# Mutating a nanobody at its interface with HmrR

The starting design was a 122-residue nanobody modelled against a largely helical surface of HmrR, an HTH-type transcriptional regulator from Actinomycetes.

Target sequence: MRIGEMVRRTGVAERLLRYYEEQGLLAPERLPSGYRVYDEQDVETVRRIRTLLAAGLTTDTIARVLPCVRDEGERLVPVCADLVAELRRERERITRAIDDLQASRGMLDTVIEAGPRPAPARAPAARAGGRPD

Starting nanobody: QVQLQESGGGLVQAGGSLRLSCAVSGSGPIILRSDWYRQAPGKQRELVASLKGNGRTNYADSVKGRFTITRDNAKNTVYLQMNSLKPEDTAVYYCHAYLINRSSTNSAYDYWGQGTQVTVSS

Here is the predicted structure of the unmutated complex.
Amino acid sequence: MRIGEMVRRTGVAERLLRYYEEQGLLAPERLPSGYRVYDEQDVETVRRIRTLLAAGLTTDTIARVLPCVRDEGERLVPVCADLVAELRRERERITRAIDDLQASRGMLDTVIEAGPRPAPARAPAARAGGRPD
Amino acid sequence: QVQLQESGGGLVQAGGSLRLSCAVSGSGPIILRSDWYRQAPGKQRELVASLKGNGRTNYADSVKGRFTITRDNAKNTVYLQMNSLKPEDTAVYYCHAYLINRSSTNSAYDYWGQGTQVTVSS
């Protein structure tokens, strides 16, 4: 299939598909005219790249670990220790970011609880039992 | 949402060095390519250095061996180390990035910084 059909099949913009080729993540065949020809394996490769990007991997990491990914039904299965190690590092980074955000929210809750009650509106306000969240 | 902010410009004597920084802010950027451009008064903007996601670099002939582009992925920051500066290097330097937001991996976009002045005195 040509690049126009590849865009339709993958939902990935043409410039980004060309970028993947430049980075060695895709290797489409070239016609003598210079046009790119993609196959079904290229569609699957793009799907894997998108999943790994969404997991937070960089393109240089993806290029290194992409051979280690298999499809098993609707999920990707890592088959190499290097891929598992990269995924564990990103998971740990995300966990720390979540913990930091939770700590920040807890700090705000403490400060809000210690503060003065909001001034009542001129009309009767509905009684609130807690914070808006 | 994504913003690029250059820093580290200024006045330096010929033969001196400067290190420019470009901080990429925003939620979840994945930087695919980072570039530095420059524009001197009355001249066209020119590519100075490029760094692709695979680590490949490209430099303008006028800066090869003097300038080095690097990236710190943890900080989402791109650097341009400029050594052996010449009066001809005087320009506004612009950071450019081609990047994806992690939440939407089907497209990538170009972003530009506001520019930082580098002045090299003789």

Residues are numbered sequentially along each chain, without an antibody numbering scheme. All three binding loops, the CDRs, met the target. In CDR1, I30 lay against target L53 and L32 against target Y19. CDR2 hydrogen-bonded through its backbone to target Y19 and Q23, while its K52 formed a salt bridge with target E22. CDR3 covered target R15, L16, R50, L53 and A54, and made salt bridges to R15 and E90. All structures and binding outcomes described here were computed, and none was measured.

## Contacts along CDR3 and CDR2

The first mutant combined I100→V and S107→P in CDR3. I100 had rested against target L16, and S107 had grazed target A13 and L16. Under these mutations, predicted affinity went down sharply, and no reliable binding arrangement emerged. Proline restricts the backbone and may have distorted the loop, but its effect was not separated from that of valine.

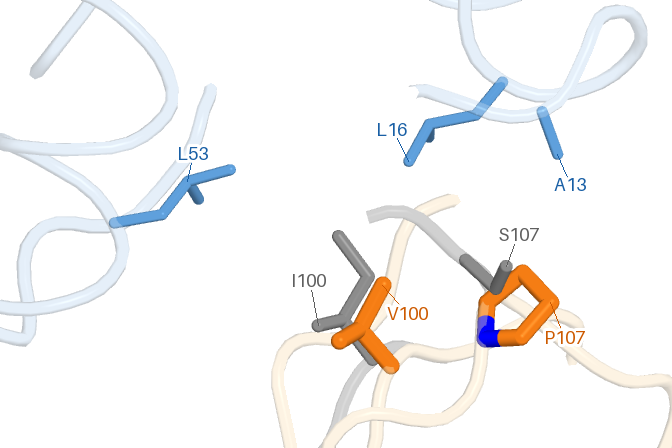
I100→V and S107→P are overlaid on the earlier pose, with old side chains gray, new ones orange, and target A13, L16 and L53 blue. In every panel, a dashed line is a polar contact in that particular model; the text follows the consensus of the predictions, so the two can differ.

N54→H changed a CDR2 residue that lay against target Q23 and hydrogen-bonded to it through the backbone. The mutant's computed affinity, set against the starting design, came out behind. Its placement was uncertain; perhaps the larger ring fitted poorly where the loop approached Q23.

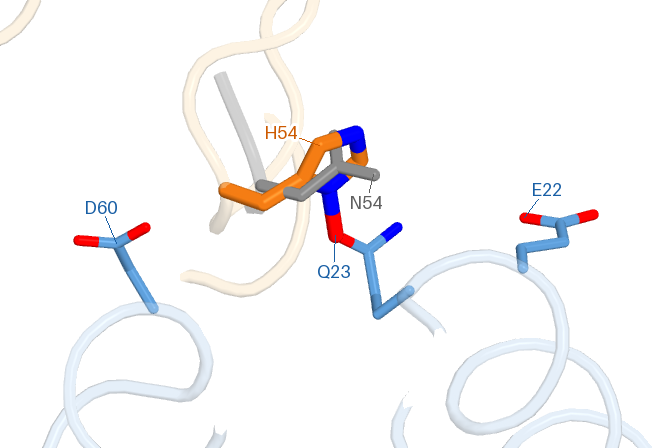
N54→H is shown near target E22, Q23 and D60.

N106→F and D110→Y came together in CDR3. N106 had shared a backbone-to-backbone hydrogen bond with target A13, and D110 had formed a salt bridge with target R15. The pair was predicted to render the nanobody far less potent at binding, with no dependable pose. Tyrosine could not preserve the charge pairing, although the bulk of phenylalanine might also have mattered.

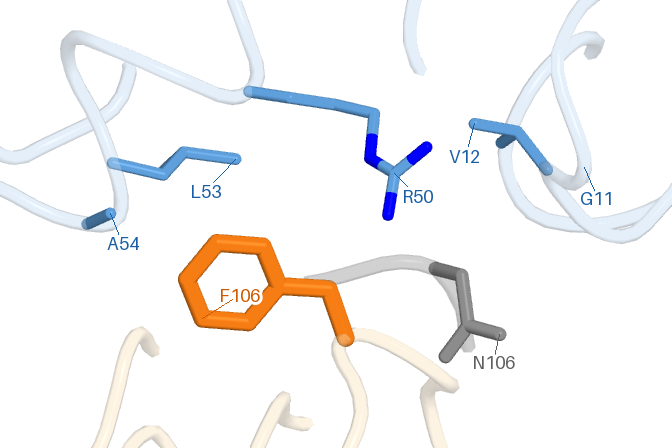
N106→F is overlaid on the earlier pose near target G11, V12 and R50.

The next mutant paired G53→L with D110→Y. The backbone of G53 in CDR2 had hydrogen-bonded to target Y19 and Q23, while D110 had paired with target R15. As a result of these mutations, modelled affinity decreased greatly. The nanobody could not be placed reliably, possibly because it had lost the salt bridge, glycine's backbone freedom, or both.

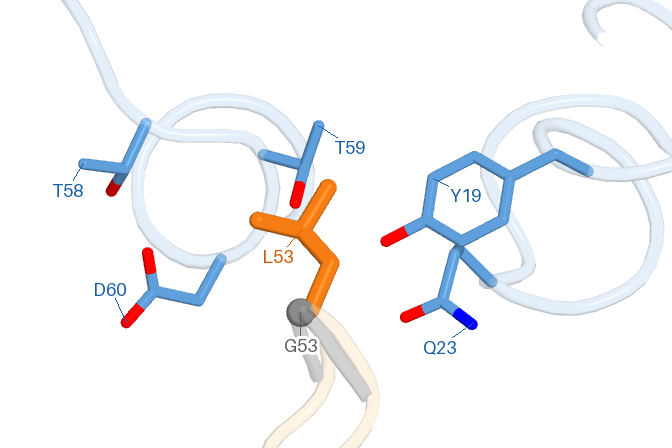
G53→L is overlaid on the earlier pose near target Y19, Q23 and T59.

## The surfaces around target Y19 and L53

Y98→W, also made in the starting design, enlarged a CDR3 ring that lay against target R15 and Y19. Under this mutation, predicted affinity went up, and the mutant became the best design so far. Tryptophan kept those partners and reached target L16, suggesting that its broader ring covered the helix more fully. Elsewhere, binder I30 gained contact with target G56, and binder G53 lost its hydrogen bond to target Q23.

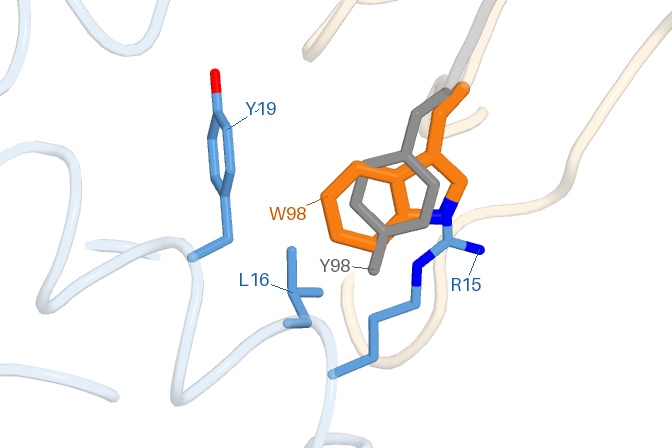
Y98→W is shown with target R15, L16 and Y19.

With W98 carried forward, I100→F replaced an isoleucine that now touched target L16 and L53. Computed affinity came out far behind that of the best design so far. No trustworthy pose remained, and the rigid phenyl ring may have needed more room than these leucines allowed.

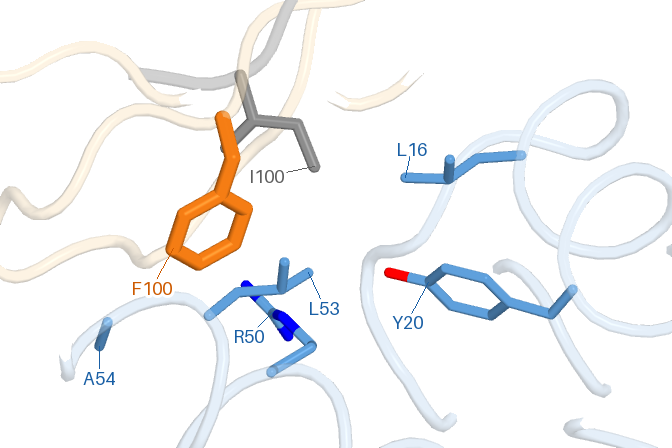
I100→F is shown near target L16, Y20 and L53.

T105→W altered a CDR3 threonine that nestled against target R50, L53 and A54 and hydrogen-bonded to R50. This was predicted to make the nanobody a much less potent binder. Its position became uncertain, plausibly because a site that accommodated threonine was too small for tryptophan.

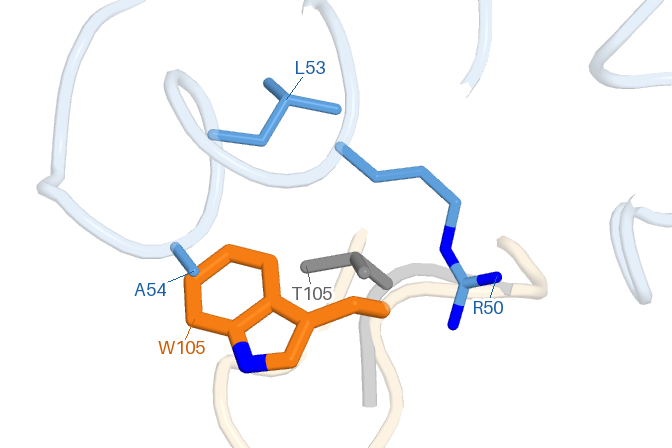
T105→W is shown with target R50, L53 and A54.

R102→I was combined with D110→Y. In CDR3, R102 had touched target G56, hydrogen-bonded to the backbone of target A54 and formed a salt bridge with target E90, close to the target's like-charged R93. D110 still paired with target R15. As a result of the mutations, expected affinity decreased steeply, leaving no convincing complex. Losing the salt bridges probably outweighed any relief from repulsion. Every mutant containing D110→Y had fared badly, but none had tested it alone.

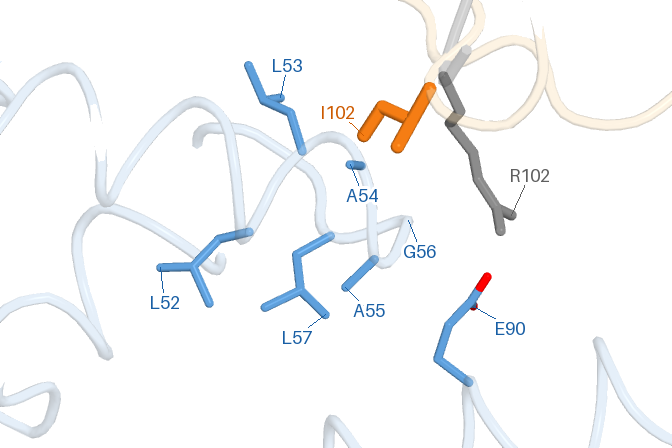
R102→I is overlaid on the earlier pose near target A54, G56 and E90.

The next mutant joined R33→D in CDR1 with T105→V. R33 had held a positive charge near target R15, while T105 had touched target R50, L53 and A54, hydrogen-bonding to R50. Under this pair, modelled affinity went up, and both mutations joined W98 in the best design so far.

D33 touched target Y19 and hydrogen-bonded to it. V105 kept threonine's neighbours without the hydrogen bond. Binder I30 and framework N73 gained contact with target T58, binder R102 shifted its packing from target G56 to A54, and binder I100 loosened from target L16. Removing repulsion at 33 and placing a threonine-sized nonpolar group at 105 were both plausible benefits, but neither could be credited separately.

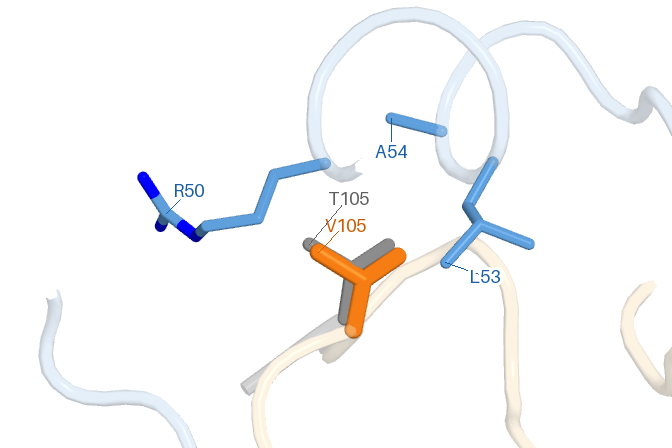
T105→V is shown with target R50, L53 and A54.

## The CDR1 and CDR2 side

S27→G and G53→H were tried on this new background. S27 in CDR1 had only brushed target R93, and the backbone of G53 had hydrogen-bonded to target Y19. The mutant's predicted affinity came out far behind the best design so far. H53 touched target Y19 and Q23, but the hydrogen bonds from binder positions 53 and 33 to Y19 disappeared. Binder I30 lost target G56 and T58, although I100 regained target L16. Histidine may have displaced the loops, with a contribution from G27 also possible.

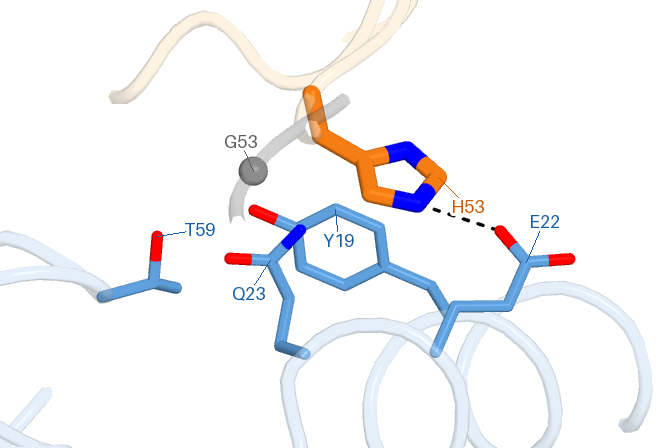
G53→H is shown near target Y19, E22, Q23 and T59.

S27→D put a negative charge in place of the serine that skirted target R93. It was expected to render the nanobody less potent at binding. D27 made no lasting target contact, so nearby opposite charges had not produced a salt bridge. Binder I100 regained target L16, and the contacts did not explain the decline.

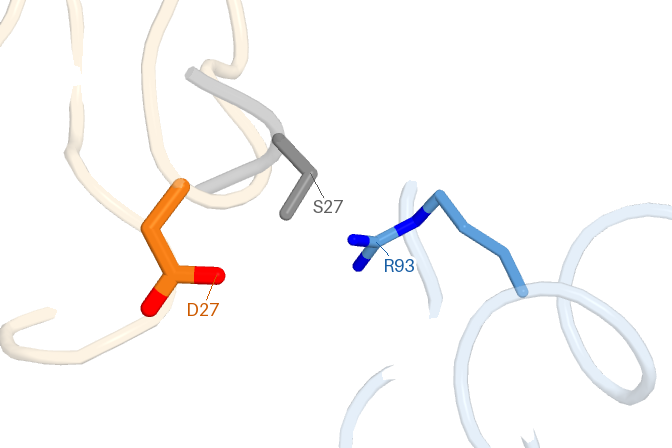
S27→D is shown with target R93.

L32→H replaced a CDR1 leucine whose side chain rested on target Y19 and whose backbone hydrogen-bonded to it. As a result, computed affinity decreased greatly. No reliable pose was found, suggesting that a polar ring substituted poorly for leucine's nonpolar surface.

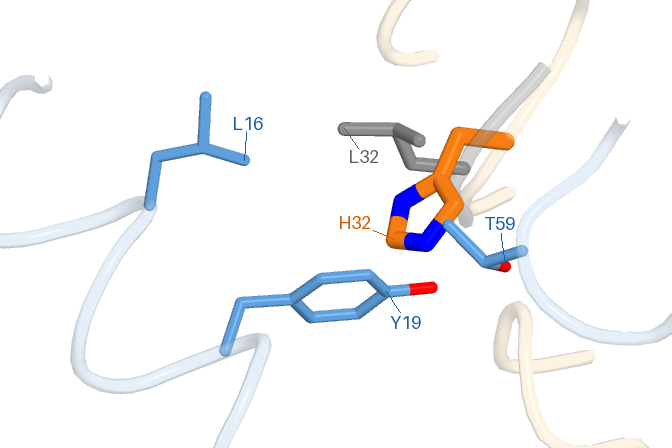
L32→H is overlaid on the earlier pose near target L16, Y19 and T59.

## Around target R50 and the helix from R15 to Q23

N106→D changed a residue that by now touched target G11 and hydrogen-bonded to target R50, besides its backbone bond to target A13. Under this mutation, predicted affinity held steady, and N106 was retained. Aspartate kept the G11 and A13 contacts, added target V12 and formed a salt bridge with R50. The cost of drawing a charge out of water may have offset the attraction.

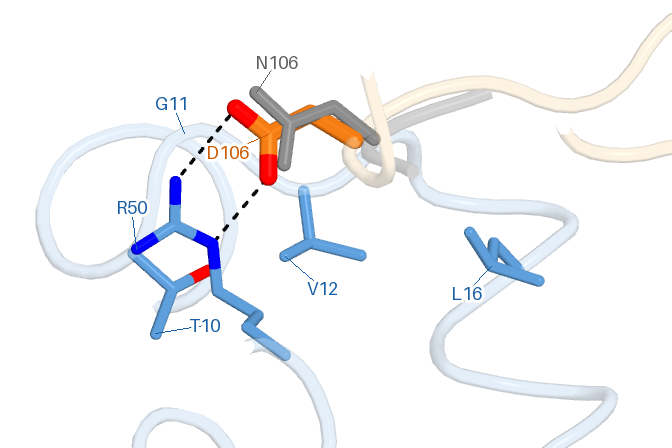
N106→D is shown near target G11, V12 and R50.

W98→E exchanged the ring covering target R15, L16 and Y19 for an acidic side chain. Modelled affinity, set against the best design so far, came out far behind. Glutamate formed a salt bridge with R15 but gave up the ring's packing. Binder R102 also regained target G56 and lost a hydrogen bond to the backbone of target A55. A charge pair apparently could not replace broad aromatic coverage.

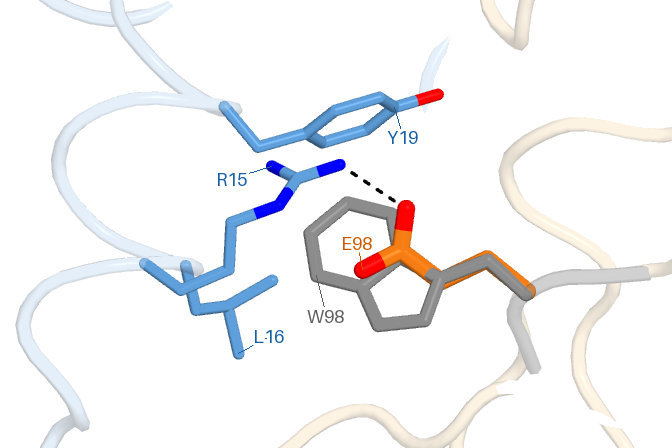
W98→E is shown with target R15, L16 and Y19.

G53→Y added a ring where the binder's backbone hydrogen-bonded to target Y19. It was predicted to make the nanobody a less potent binder. Tyrosine kept that bond, touched target Y19, Q23 and T59, and hydrogen-bonded to the Q23 backbone. However, binder N54 lost its bond to Q23, and binder I30 lost target G56 and T58. As with histidine, local gains seemed to come at the expense of neighbouring contacts.

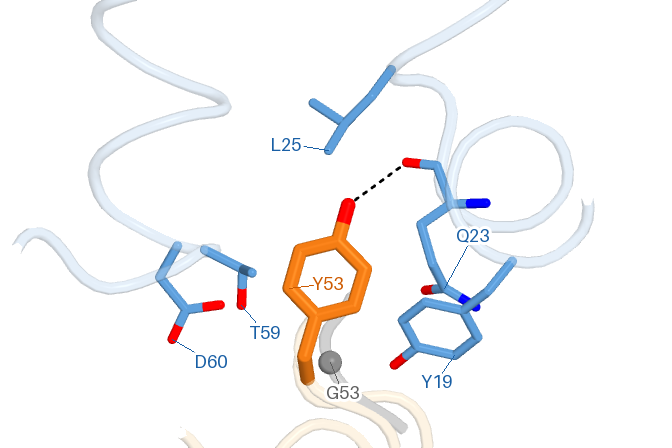
G53→Y is shown near target Y19, Q23 and T59.

V105→K replaced the valine seated against target R50, L53 and A54. As a result, expected affinity decreased sharply, with no dependable placement. Lysine was probably too long for this site, and its positive charge would have been unwelcome beside R50.

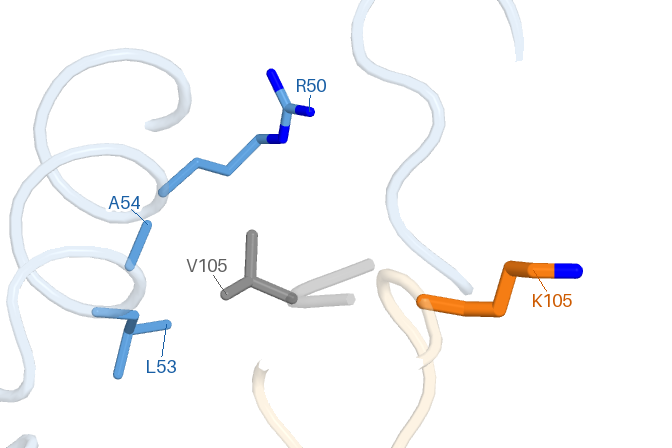
V105→K is overlaid on the earlier pose with target R50, L53 and A54.

I100→V, this time alone, shortened a side chain that now only grazed target L16 and L53. Under this mutation, computed affinity went up, and V100 entered the best design so far. Valine touched the same leucines just as lightly, and binder R102 lost its hydrogen bond to the backbone of target A55, so the contacts did not account for the gain. The result cast suspicion on S107→P in the first mutant, although the background had changed since then.

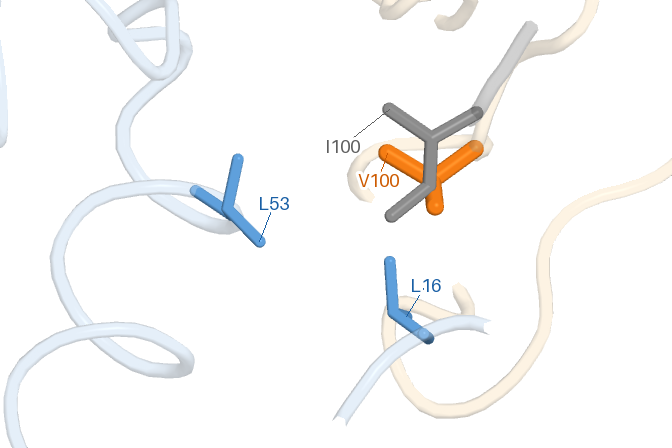
I100→V is shown with target L16 and L53.

N106→E replaced the asparagine that touched target G11 and hydrogen-bonded to target A13 and R50. Predicted affinity came out even with the best design so far, which was kept. Glutamate preserved the backbone bond to A13 and formed a salt bridge with R50, but no longer rested against G11. As with aspartate, shedding water may have cancelled the benefit of pairing charges.

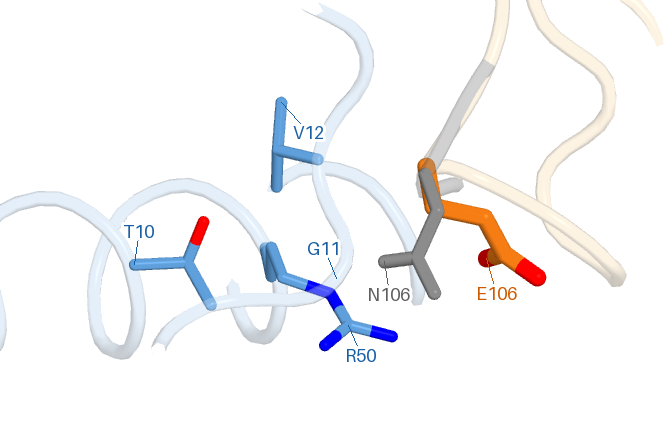
N106→E is shown near target T10, G11, V12 and R50.

## What HmrR wants from a binder

The best design overall carried R33→D, Y98→W, I100→V and T105→V. Its predicted binding was far better than that of the starting design, and its interface was modelled with moderate confidence.

Final nanobody: QVQLQESGGGLVQAGGSLRLSCAVSGSGPIILDSDWYRQAPGKQRELVASLKGNGRTNYADSVKGRFTITRDNAKNTVYLQMNSLKPEDTAVYYCHAWLVNRSSVNSAYDYWGQGTQVTVSS

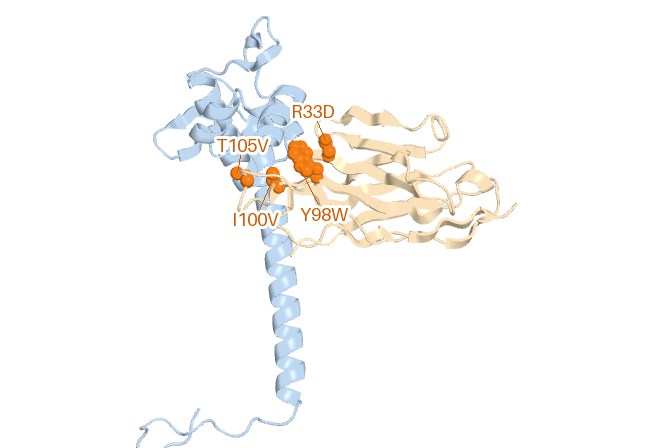
The final complex shows the target in pale blue and the binder in pale orange, with side chains that differ from the start as orange spheres.

The predictions favored a broad aromatic ring at binder position 98, covering target R15, L16 and Y19, with leucine at 32 also against Y19. They favored compact side chains nearby: valine at 100, glycine at 53 and asparagine at 54. Aspartate at 33, bonded to target Y19, and valine at 105, against target R50, L53 and A54, were favored as a pair.

The preferred model also kept binder I30 against target L53, G56 and T58, and salt bridges from binder K52, R102 and D110 to target E22, E90 and R15, respectively, though none of these positions was tested alone. Binder position 106 accepted asparagine, aspartate or glutamate, each preserving the backbone bond to target A13.

Within the binder, the predictions argued against rings at 53, 54, 100 and 105, lysine at 105, histidine at 32, and acids at 27 or 98. Added salt bridges brought no predicted gain in themselves, and added bulk was favored only at 98.